Interviewer: The target is leucyl/phenylalanyl-tRNA--protein transferase from Deinococcus radiodurans: MLAHMPAARTFLQHPDPLTREIAEGYAGGSFLMDNGDGLRWYGVPGRALVPLTEDAGLHVARRMRRELKHFRPSVDLAFDEVIAGCRGHLPGSPERDGEWISDELVEIYQHLHTTGLAHSFEVWQGDELAGGVLGLALGGAFIAESKFHRLTNGSKAALIHLAEHLDRQGFALLDAQIQNPHLATLGVYEVTDKEYRRLLRRALALDVEL

The starting antibody Fv, numbered sequentially along each chain, is: VH: QVQLQESGPGLVKPSQTLSLTCSFSGFSLSTEGVGVGWIRQPSGKGLEWLAYIYWDDDKSYNPSLKSRLTISKDTSKNQVSLKITSVTAADTAVYFCARDLEYDFRGWYYFDYWGQGTLVTVSS VL: DIQMTQSTSSLSASVGDRVTITCRASQGISNYLSWYQQKPGKAVKLLIYKASKLQSGVPSRFSGSGSGTDYTLTISSLQQEDFATYFCQQYYKYPWTFGQGTKLEIK

Computed backbone of the complex, before any changes:
């Protein structure tokens, strides 16, 4: 019975109330942050999306493509370490002023990991965790919440490997929320909030796994 | 101990190429997430961003000026350079360089350290 | 583009005064706002980020507040060294944009 339900309905109808509430907020196009005044839902007028392939607009410089070979990707092998890295709490990670991942939000991510909504995507050099992405997988949408590096290019490699992995898995959407000039050089583009919600609804109907 | 300092020609004639150098210390452009940007301020006017360059040599240019701008870095010398071709009186400004840190998808995007600025006057 | 407006271009105050400087965005920016201090011949200094977070090494007399479209920088007890021009910047939507500045003159 449950084996053929779309993954997004699994979370929107999840028996755990917190998982349902978080999934509903993200399915509606919001995202959660704690900017020092408690957990709040946020939206942006221009939502940043990462193309999954070079044909769709992902730009990977030739030098970076060679360096990607030195980064081995994985899923969910180091969830707590990825969170700690995103908070600047791992050796080799830069300190992070104005951290939005509060202690309360850490507990929420840990809980969502046990129910299958929250995931970590890692890249390794040898046995060292080089970087990663913390995110939510909701149907064919991956909401990339935060990223970090410990080794140079670990964060960039994690994002590029994640995009390739999502494409192989049949995802339609990689969401970075807020555009910046460096993400723009990778081919990240903005859509209006209205267009984001349209794209999100289609992605949520897909039955794919991270 | 993070410091940035701009250097430039002071005076440039119209139609020439303006060359600026940002020398910095206390950080490296080989570190992931680190970028340096150029911002200018014409007399009595607001700040206008020009270009950014990042640790991975990715570059971003102000679209209204892109055809005239070239940004480059020399990581071993801790330097970033900006060239502006075909200058006019409108390019007279104080030019600043500043550090930009991009560690995350959300909310880490501000200039935490700037130089003192260097005045460039375009005059015949 | 999001326009940032500082309606007061120049402001005079005395040492010890409480001073507020305002910045308005043309649309909501969800506290993605920084304040900078600019003094002639000196490096520009980041004071406040995320609307209210004090940068390391900045005196506690500086504070930031606001939400939505309206933001303020407050100096609780003005000091001689606070004579400067103050700029806001939004980093909510690319491209980032700056206010035109407010020059604070000490009587």
């Amino acid at each position: 019975m449950l084996a053929h339900m779309p993954a997004a309905r699994t979370f929107l109808q999840h028996p755990d109330p917190l998982t349902r509430e978080i999934a509903e907020g993200y399915a509606g196009g919001s995202f959660l942050m704690d900017n020092g005044d408690g957990l709040r839902w946020y939206g942006v007028p221009g939502r940043a999306l990462v193309p999954l392939t070079e044909d769709a607009g992902l730009h990977v410089a030739r030098r970076m493509r060679r360096e990607l070979k030195h980064f081995r990707p994985s899923v969910d092998l180091a969830f707590d370490e990825v969170i700690a890295g995103c908070r600047g709490h791992l050796p080799g990670s830069p300190e992070r002023d104005g951290e939005w991942i509060s202690d309360e939000l850490v507990e929420i991510y840990q809980h969502l990991h046990t129910t299958g909504l929250a995931h970590s995507f890692e890249v390794w050099q040898g046995d060292e965790l080089a970087g990663g992405v913390l995110g939510l997988a909701l149907g064919g949408a991956f909401i990339a919440e935060s990223k970090f590096h410990r080794l140079t290019n670990g964060s960039k490699a994690a994002l590029i490997h994640l995009a390739e992995h999502l494409d192989r898995q049949g995802f339609a959407l990689l969401d970075a929320q807020i555009q910046n000039p460096h993400l723009a050089t990778l081919g990240v583009y903005e859509v209006t909030d209205k267009e984001y919600r349209r794209l999100l609804r289609r992605a949520l109907a897909l039955d794919v796994e991270l | 101990q993070v410091q940035l300092q701009e250097s430039g020609p002071g005076l440039v004639k119209p139609s020439q190429t303006l060359s600026l150098t940002c020398s910095f210390s206390g950080f490296s452009l080989s570190t992931e997430g680190v970028g340096v940007g150029w911002i200018r301020q014409p007399s009595g006017k607001g700040l206008e961003w020009l270009a950014y360059i990042y640790w991975d040599d990715d570059k971003s240019y102000n679209p209204s000026l892109k055809s005239r701008l070239t940004i480059s870095k020399d990581t071993s010398k801790n330097q970033v350079s900006l060239k502006i071709t075909s200058v006019t009186a409108a390019d007279t400004a104080v030019y600043f360089c500043a550090r930009d840190l991009e560690y995350d998808f959300r909310g880490w995007y501000y200039f935490d350290y700037w130089g003192q600025g260097t005045l460039v006057t375009v005059s015949s | 583009d999001i326009q940032m407006t500082q309606s007061t271009s120049s402001l005079s105050a005395s040492v010890g005064d409480r001073v507020t400087i305002t910045c308005r965005a043309s649309q909501g920016i969800s506290n993605y706002l920084s304040w900078y201090q600019q003094k002639p011949g000196k490096a520009v200094k980041l004071l406040i980020y995320k609307a209210s977070k004090l940068q390391s090494g900045v005196p506690s007399r500086f504070s930031g507040s606001g939400s939505g479209t309206d933001y303020t920088l407050t100096i609780s007890s003005l000091q001689q060294e606070d004579f400067a021009t103050y700029f806001c910047q939004q980093y909510y939507k690319y491209p980032w944009t700056f206010g035109q500045g407010t020059k604070l003159e000490i009587k």

Designer: The structures here are computed, and every effect on binding is a prediction rather than a measurement.

Interviewer: Which way does light-chain K50R/W96Y shift affinity?

Designer: Neither way; predicted affinity is about unchanged, so the starting design remains the baseline. Light-chain R50 keeps the hydrogen bond to target N35 and adds a salt bridge to target D97, while light-chain Y96 gains a hydrogen bond to the target's Q179 backbone. Contacts lost in heavy-chain CDR3 may offset these gains.

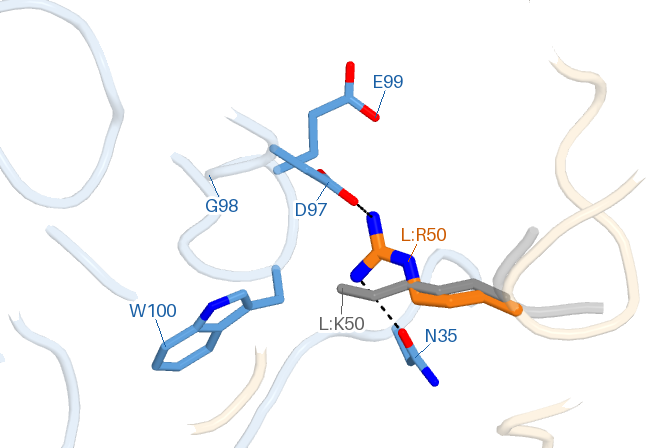
Light-chain K50R, with the old side chain gray, the new one orange, and target N35, D97 and W100 among the blue residues. The close-ups each come from a single predicted structure, whose polar contacts are dashed; the discussion ignores those that don't recur across predictions.

Interviewer: True or false: heavy-chain D58E/Y109P with light-chain S30T weakens binding.

Designer: False; predicted binding strengthens, and this becomes the baseline. Heavy-chain E58 keeps the salt bridge to target K156 and hydrogen-bonds to target H59 instead of T185, plausibly through its longer reach. Heavy-chain P109 and light-chain T30 only graze the target. This round alone cannot assign the credit.

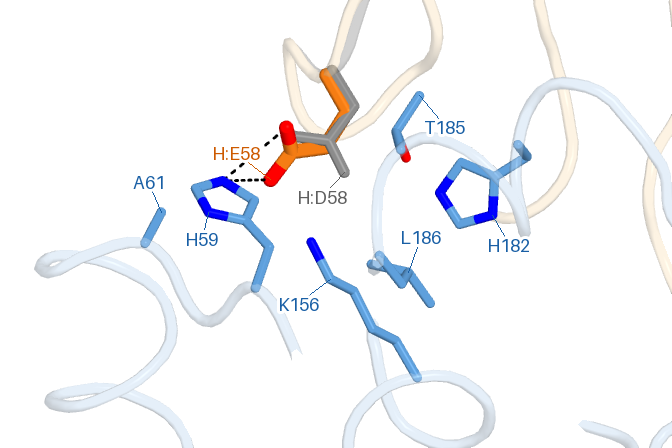
Heavy-chain D58E beside target H59, K156 and T185.

Interviewer: Is heavy-chain W55T stronger or weaker than the baseline?

Designer: Weaker, as modelled, so tryptophan stays. Its indole hydrogen-bonds to target N153 and lies against K156 and H182. Threonine, probably too small to span that space, makes no lasting contact. The pose shifts, and heavy-chain E32 loses its hold on target N153.

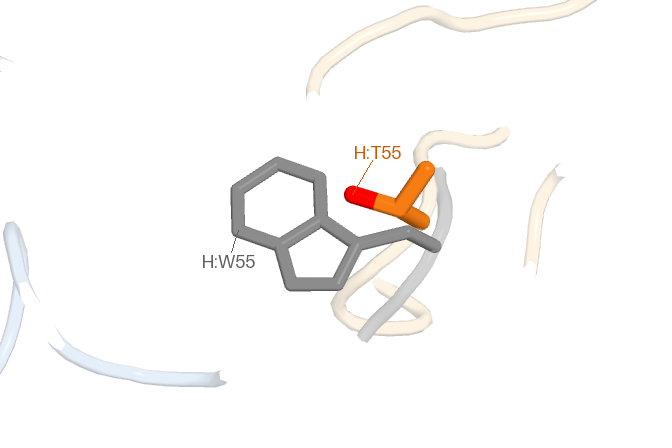
Heavy-chain W55T, with the old binder overlaid on the new pose and no target residue near enough to draw.

Interviewer: Where does affinity go with heavy-chain E58D and light-chain T30S?

Designer: Sharply downward in the prediction, so neither is kept. Heavy-chain D58 still pairs with target K156 but trades the H59 hydrogen bond for one to T185. Light-chain position 30 brushes target G43 either way, making the shortened acid the likelier cause.

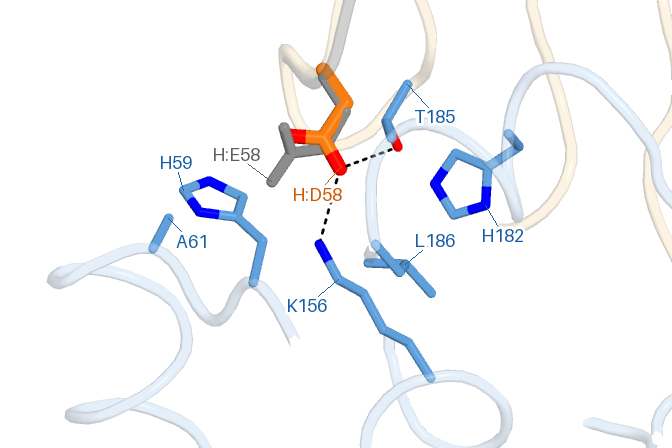
Heavy-chain E58D with target H59, K156 and T185.

Interviewer: True or false: heavy-chain Y110E makes a weaker binder.

Designer: False; it is predicted to bind more strongly and joins the baseline. Neither side chain contacts the target steadily, although heavy-chain W108 now rests against target D97. The effect may be indirect, through the shape of the CDR3 loop, but the contacts do not settle it.

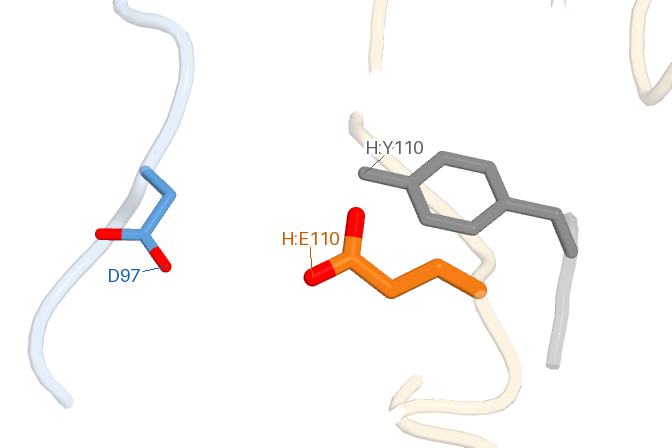
Heavy-chain Y110E with target D97.

Interviewer: Is heavy-chain E110D with light-chain K50R/Y94W stronger or weaker?

Designer: Neither; it is modelled about on par, and the baseline stays. Heavy-chain D110 has no steady target partner either. Light-chain R50 additionally reaches target W100 and the G98 backbone, while light-chain W94 keeps target P181 but loses Q179. These effects may be small or may cancel.

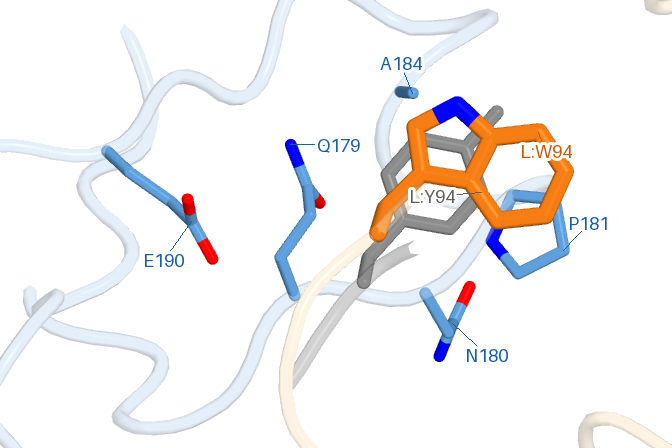
Light-chain Y94W near target Q179, N180 and P181.

Interviewer: Predict the direction for heavy-chain E58D with light-chain Y94W.

Designer: Neither up nor down; expected affinity holds, as does the baseline. Heavy-chain D58 again loses target H59, while light-chain W94 spreads over target N180 as well as Q179 and P181. The larger ring may compensate for the shorter acid.

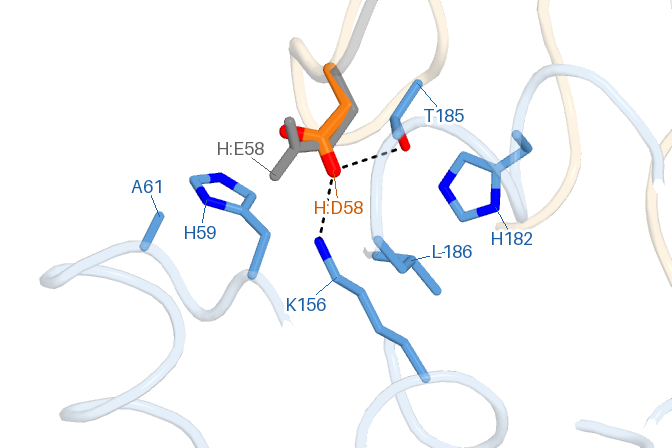
Heavy-chain E58D among target H59, K156, H182 and T185.

Interviewer: True or false: heavy-chain E58D alone weakens binding.

Designer: True, and the predicted loss is large, so glutamate stays. The salt bridge to target K156 survives, but the hydrogen bond moves from target H59 to T185, suggesting that reach matters beyond charge. The previous round differs only by light-chain Y94W, so that tryptophan appears to make up for the loss.

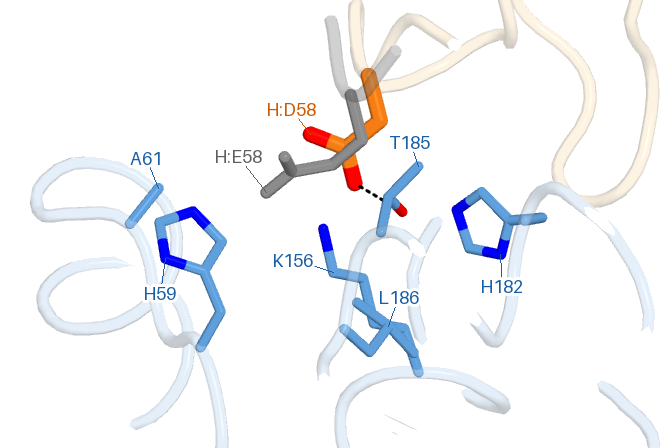
Heavy-chain E58D alongside target H59, K156 and T185.

Interviewer: How does heavy-chain E58D/G107Y with light-chain T30S compare with the baseline?

Designer: It is computed to be far weaker and is dropped. Heavy-chain D58 gives up target H59, heavy-chain Y107 finds no stable partner on the target, and light-chain S30 slips off target Y42. Nothing here seems to offset the shorter acid.

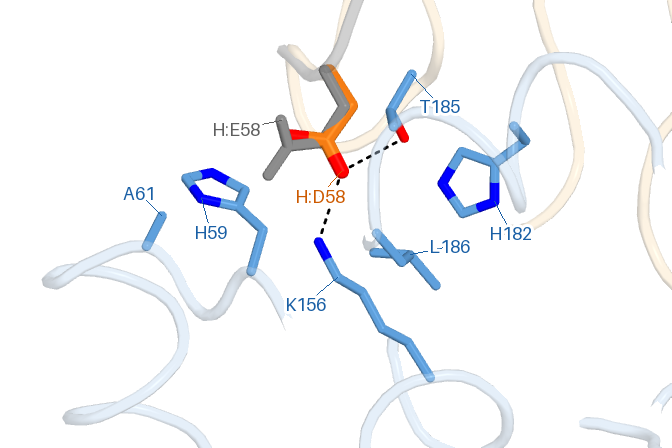
Heavy-chain E58D with target H59, A61, K156 and T185.

Interviewer: Which way does heavy-chain D56E with light-chain T30S/Y94W move affinity?

Designer: Upward; affinity is predicted to rise, and all three enter the baseline. Each keeps its target partners: K156 and H182 for heavy-chain E56, Y42 for light-chain S30, and Q179 and P181 for light-chain W94. A broader ring against proline could help, and light-chain Y49 gains a hydrogen bond to the target's G98 backbone, but no single change can claim the gain.

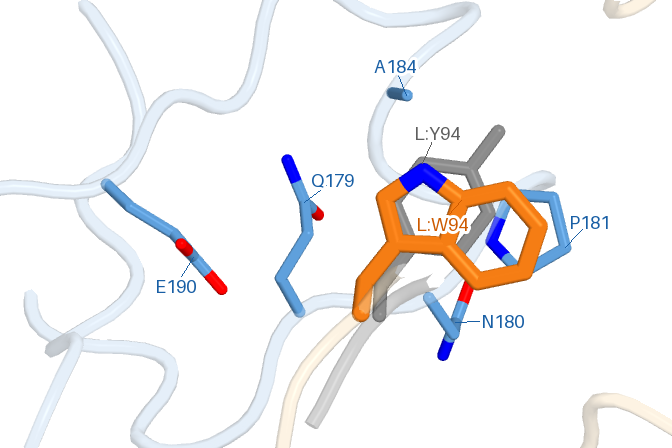
Light-chain Y94W beside target Q179, P181 and E190.

Interviewer: True or false: heavy-chain E56D/W108Y with light-chain W96Y binds more weakly.

Designer: False; modelled binding barely shifts, and the baseline stands. Heavy-chain D56 retains the salt bridge to target K156 and the hydrogen bond to H182, so either acid seems workable. Heavy-chain Y108 only skims the target where tryptophan leaned on its E95 and R96, while light-chain Y96 adds a hydrogen bond to the target's Q179 backbone.

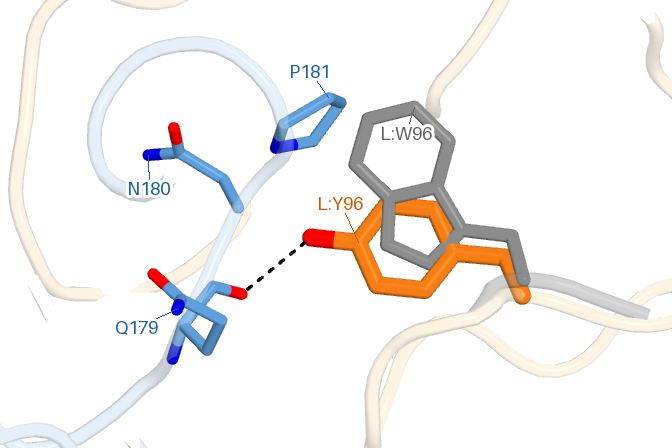
Light-chain W96Y with target Q179, N180 and P181.

Interviewer: Is heavy-chain P109R a stronger or weaker binder?

Designer: Neither; the prediction puts it about level, so proline stays. Arginine turns a glancing contact with target D97 into close packing and a salt bridge. However, heavy-chain D104 loses its hydrogen bond to target W100. That, or the cost of stripping water from the charges, may absorb the benefit.

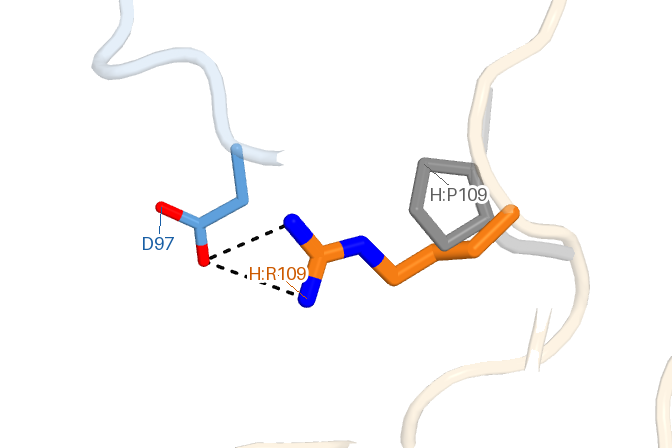
Heavy-chain P109R beside target D97.

Interviewer: In which direction does heavy-chain E32Y/E102V take affinity?

Designer: Steeply downward, by prediction, and both are discarded. Heavy-chain E32 hydrogen-bonds to the target backbone from N153 through K156, at the start of a helix, where exposed amides generally suit a carboxylate. Tyrosine bonds to target K147 and S155 but forfeits that network. Heavy-chain V102 still touches target H182 but cannot keep the hydrogen bond to N180. Either loss could dominate.

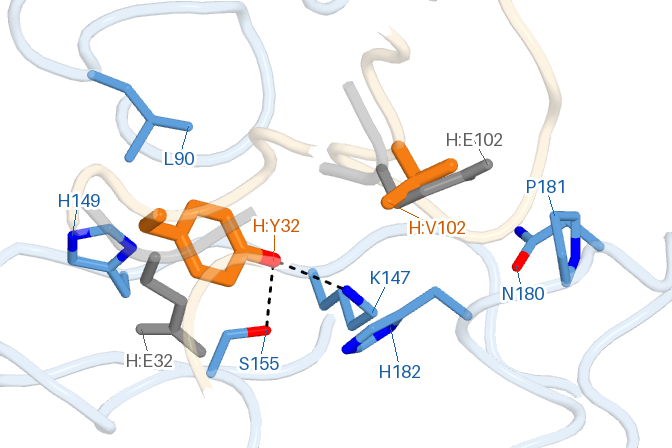
Heavy-chain E32Y/E102V with target K147, H149, S155, N180 and H182.

Interviewer: True or false: light-chain W96Y alone makes binding weaker.

Designer: False; computed binding hardly moves, and the baseline is retained. Both rings sit against target N180 and P181. Tyrosine adds a hydrogen bond to the target's Q179 backbone, while heavy-chain D104 loses one to the target's K147 backbone. Either aromatic seems to serve.

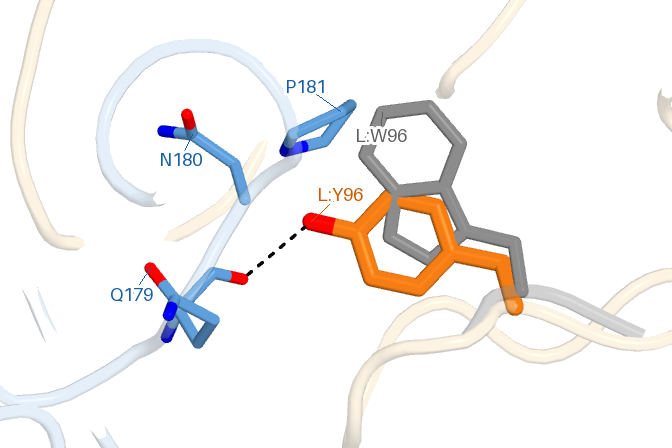
Light-chain W96Y near target Q179, N180 and P181.

Interviewer: Which design comes out best overall?

Designer: The one carrying heavy-chain D56E/D58E/Y109P/Y110E and light-chain Y94W. It is predicted to bind far better than the start, with a confidently modelled interface: VH: QVQLQESGPGLVKPSQTLSLTCSFSGFSLSTEGVGVGWIRQPSGKGLEWLAYIYWEDEKSYNPSLKSRLTISKDTSKNQVSLKITSVTAADTAVYFCARDLEYDFRGWPEFDYWGQGTLVTVSS VL: DIQMTQSTSSLSASVGDRVTITCRASQGISNYLSWYQQKPGKAVKLLIYKASKLQSGVPSRFSGSGSGTDYTLTISSLQQEDFATYFCQQYYKWPWTFGQGTKLEIK

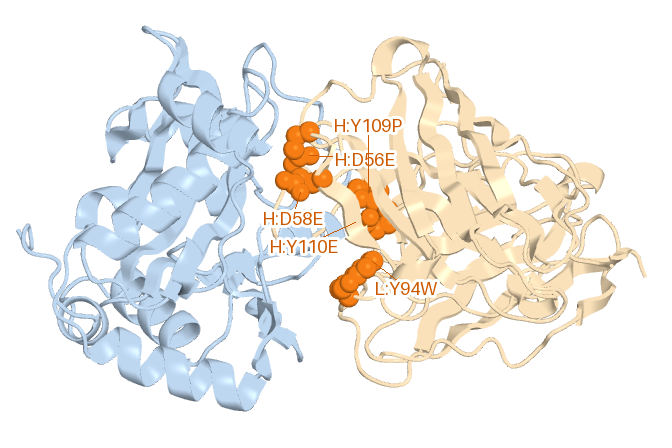
The final complex, with the target pale blue, the binder pale orange, and side chains that differ from the start as orange spheres.

Interviewer: What does this target want from a binder?

Designer: The predictions favor acids around target K156: heavy-chain E32 at the start of the helix, either acid at heavy-chain 56, and glutamate at heavy-chain 58, long enough to reach target H59. They also favor large aromatics, with heavy-chain W55 against target H182, and light-chain W94 plus tryptophan or tyrosine at light-chain 96 against target P181. Heavy-chain E110 is preferred over tyrosine despite lacking a steady contact.

Heavy-chain CDR3 supplies the modelled core: its D104 pairs with target R96, its F105 nestles against target L159, A176 and L183, and its R106 pairs with target E145. These three are never changed, so their importance is inferred from contacts alone.

The predictions argue against shrinking heavy-chain W55 to threonine, replacing the acids at heavy-chain 32 and 102 together, or shortening heavy-chain E58 without light-chain W94 present. Extra salt bridges to target D97 bring no clear predicted gain.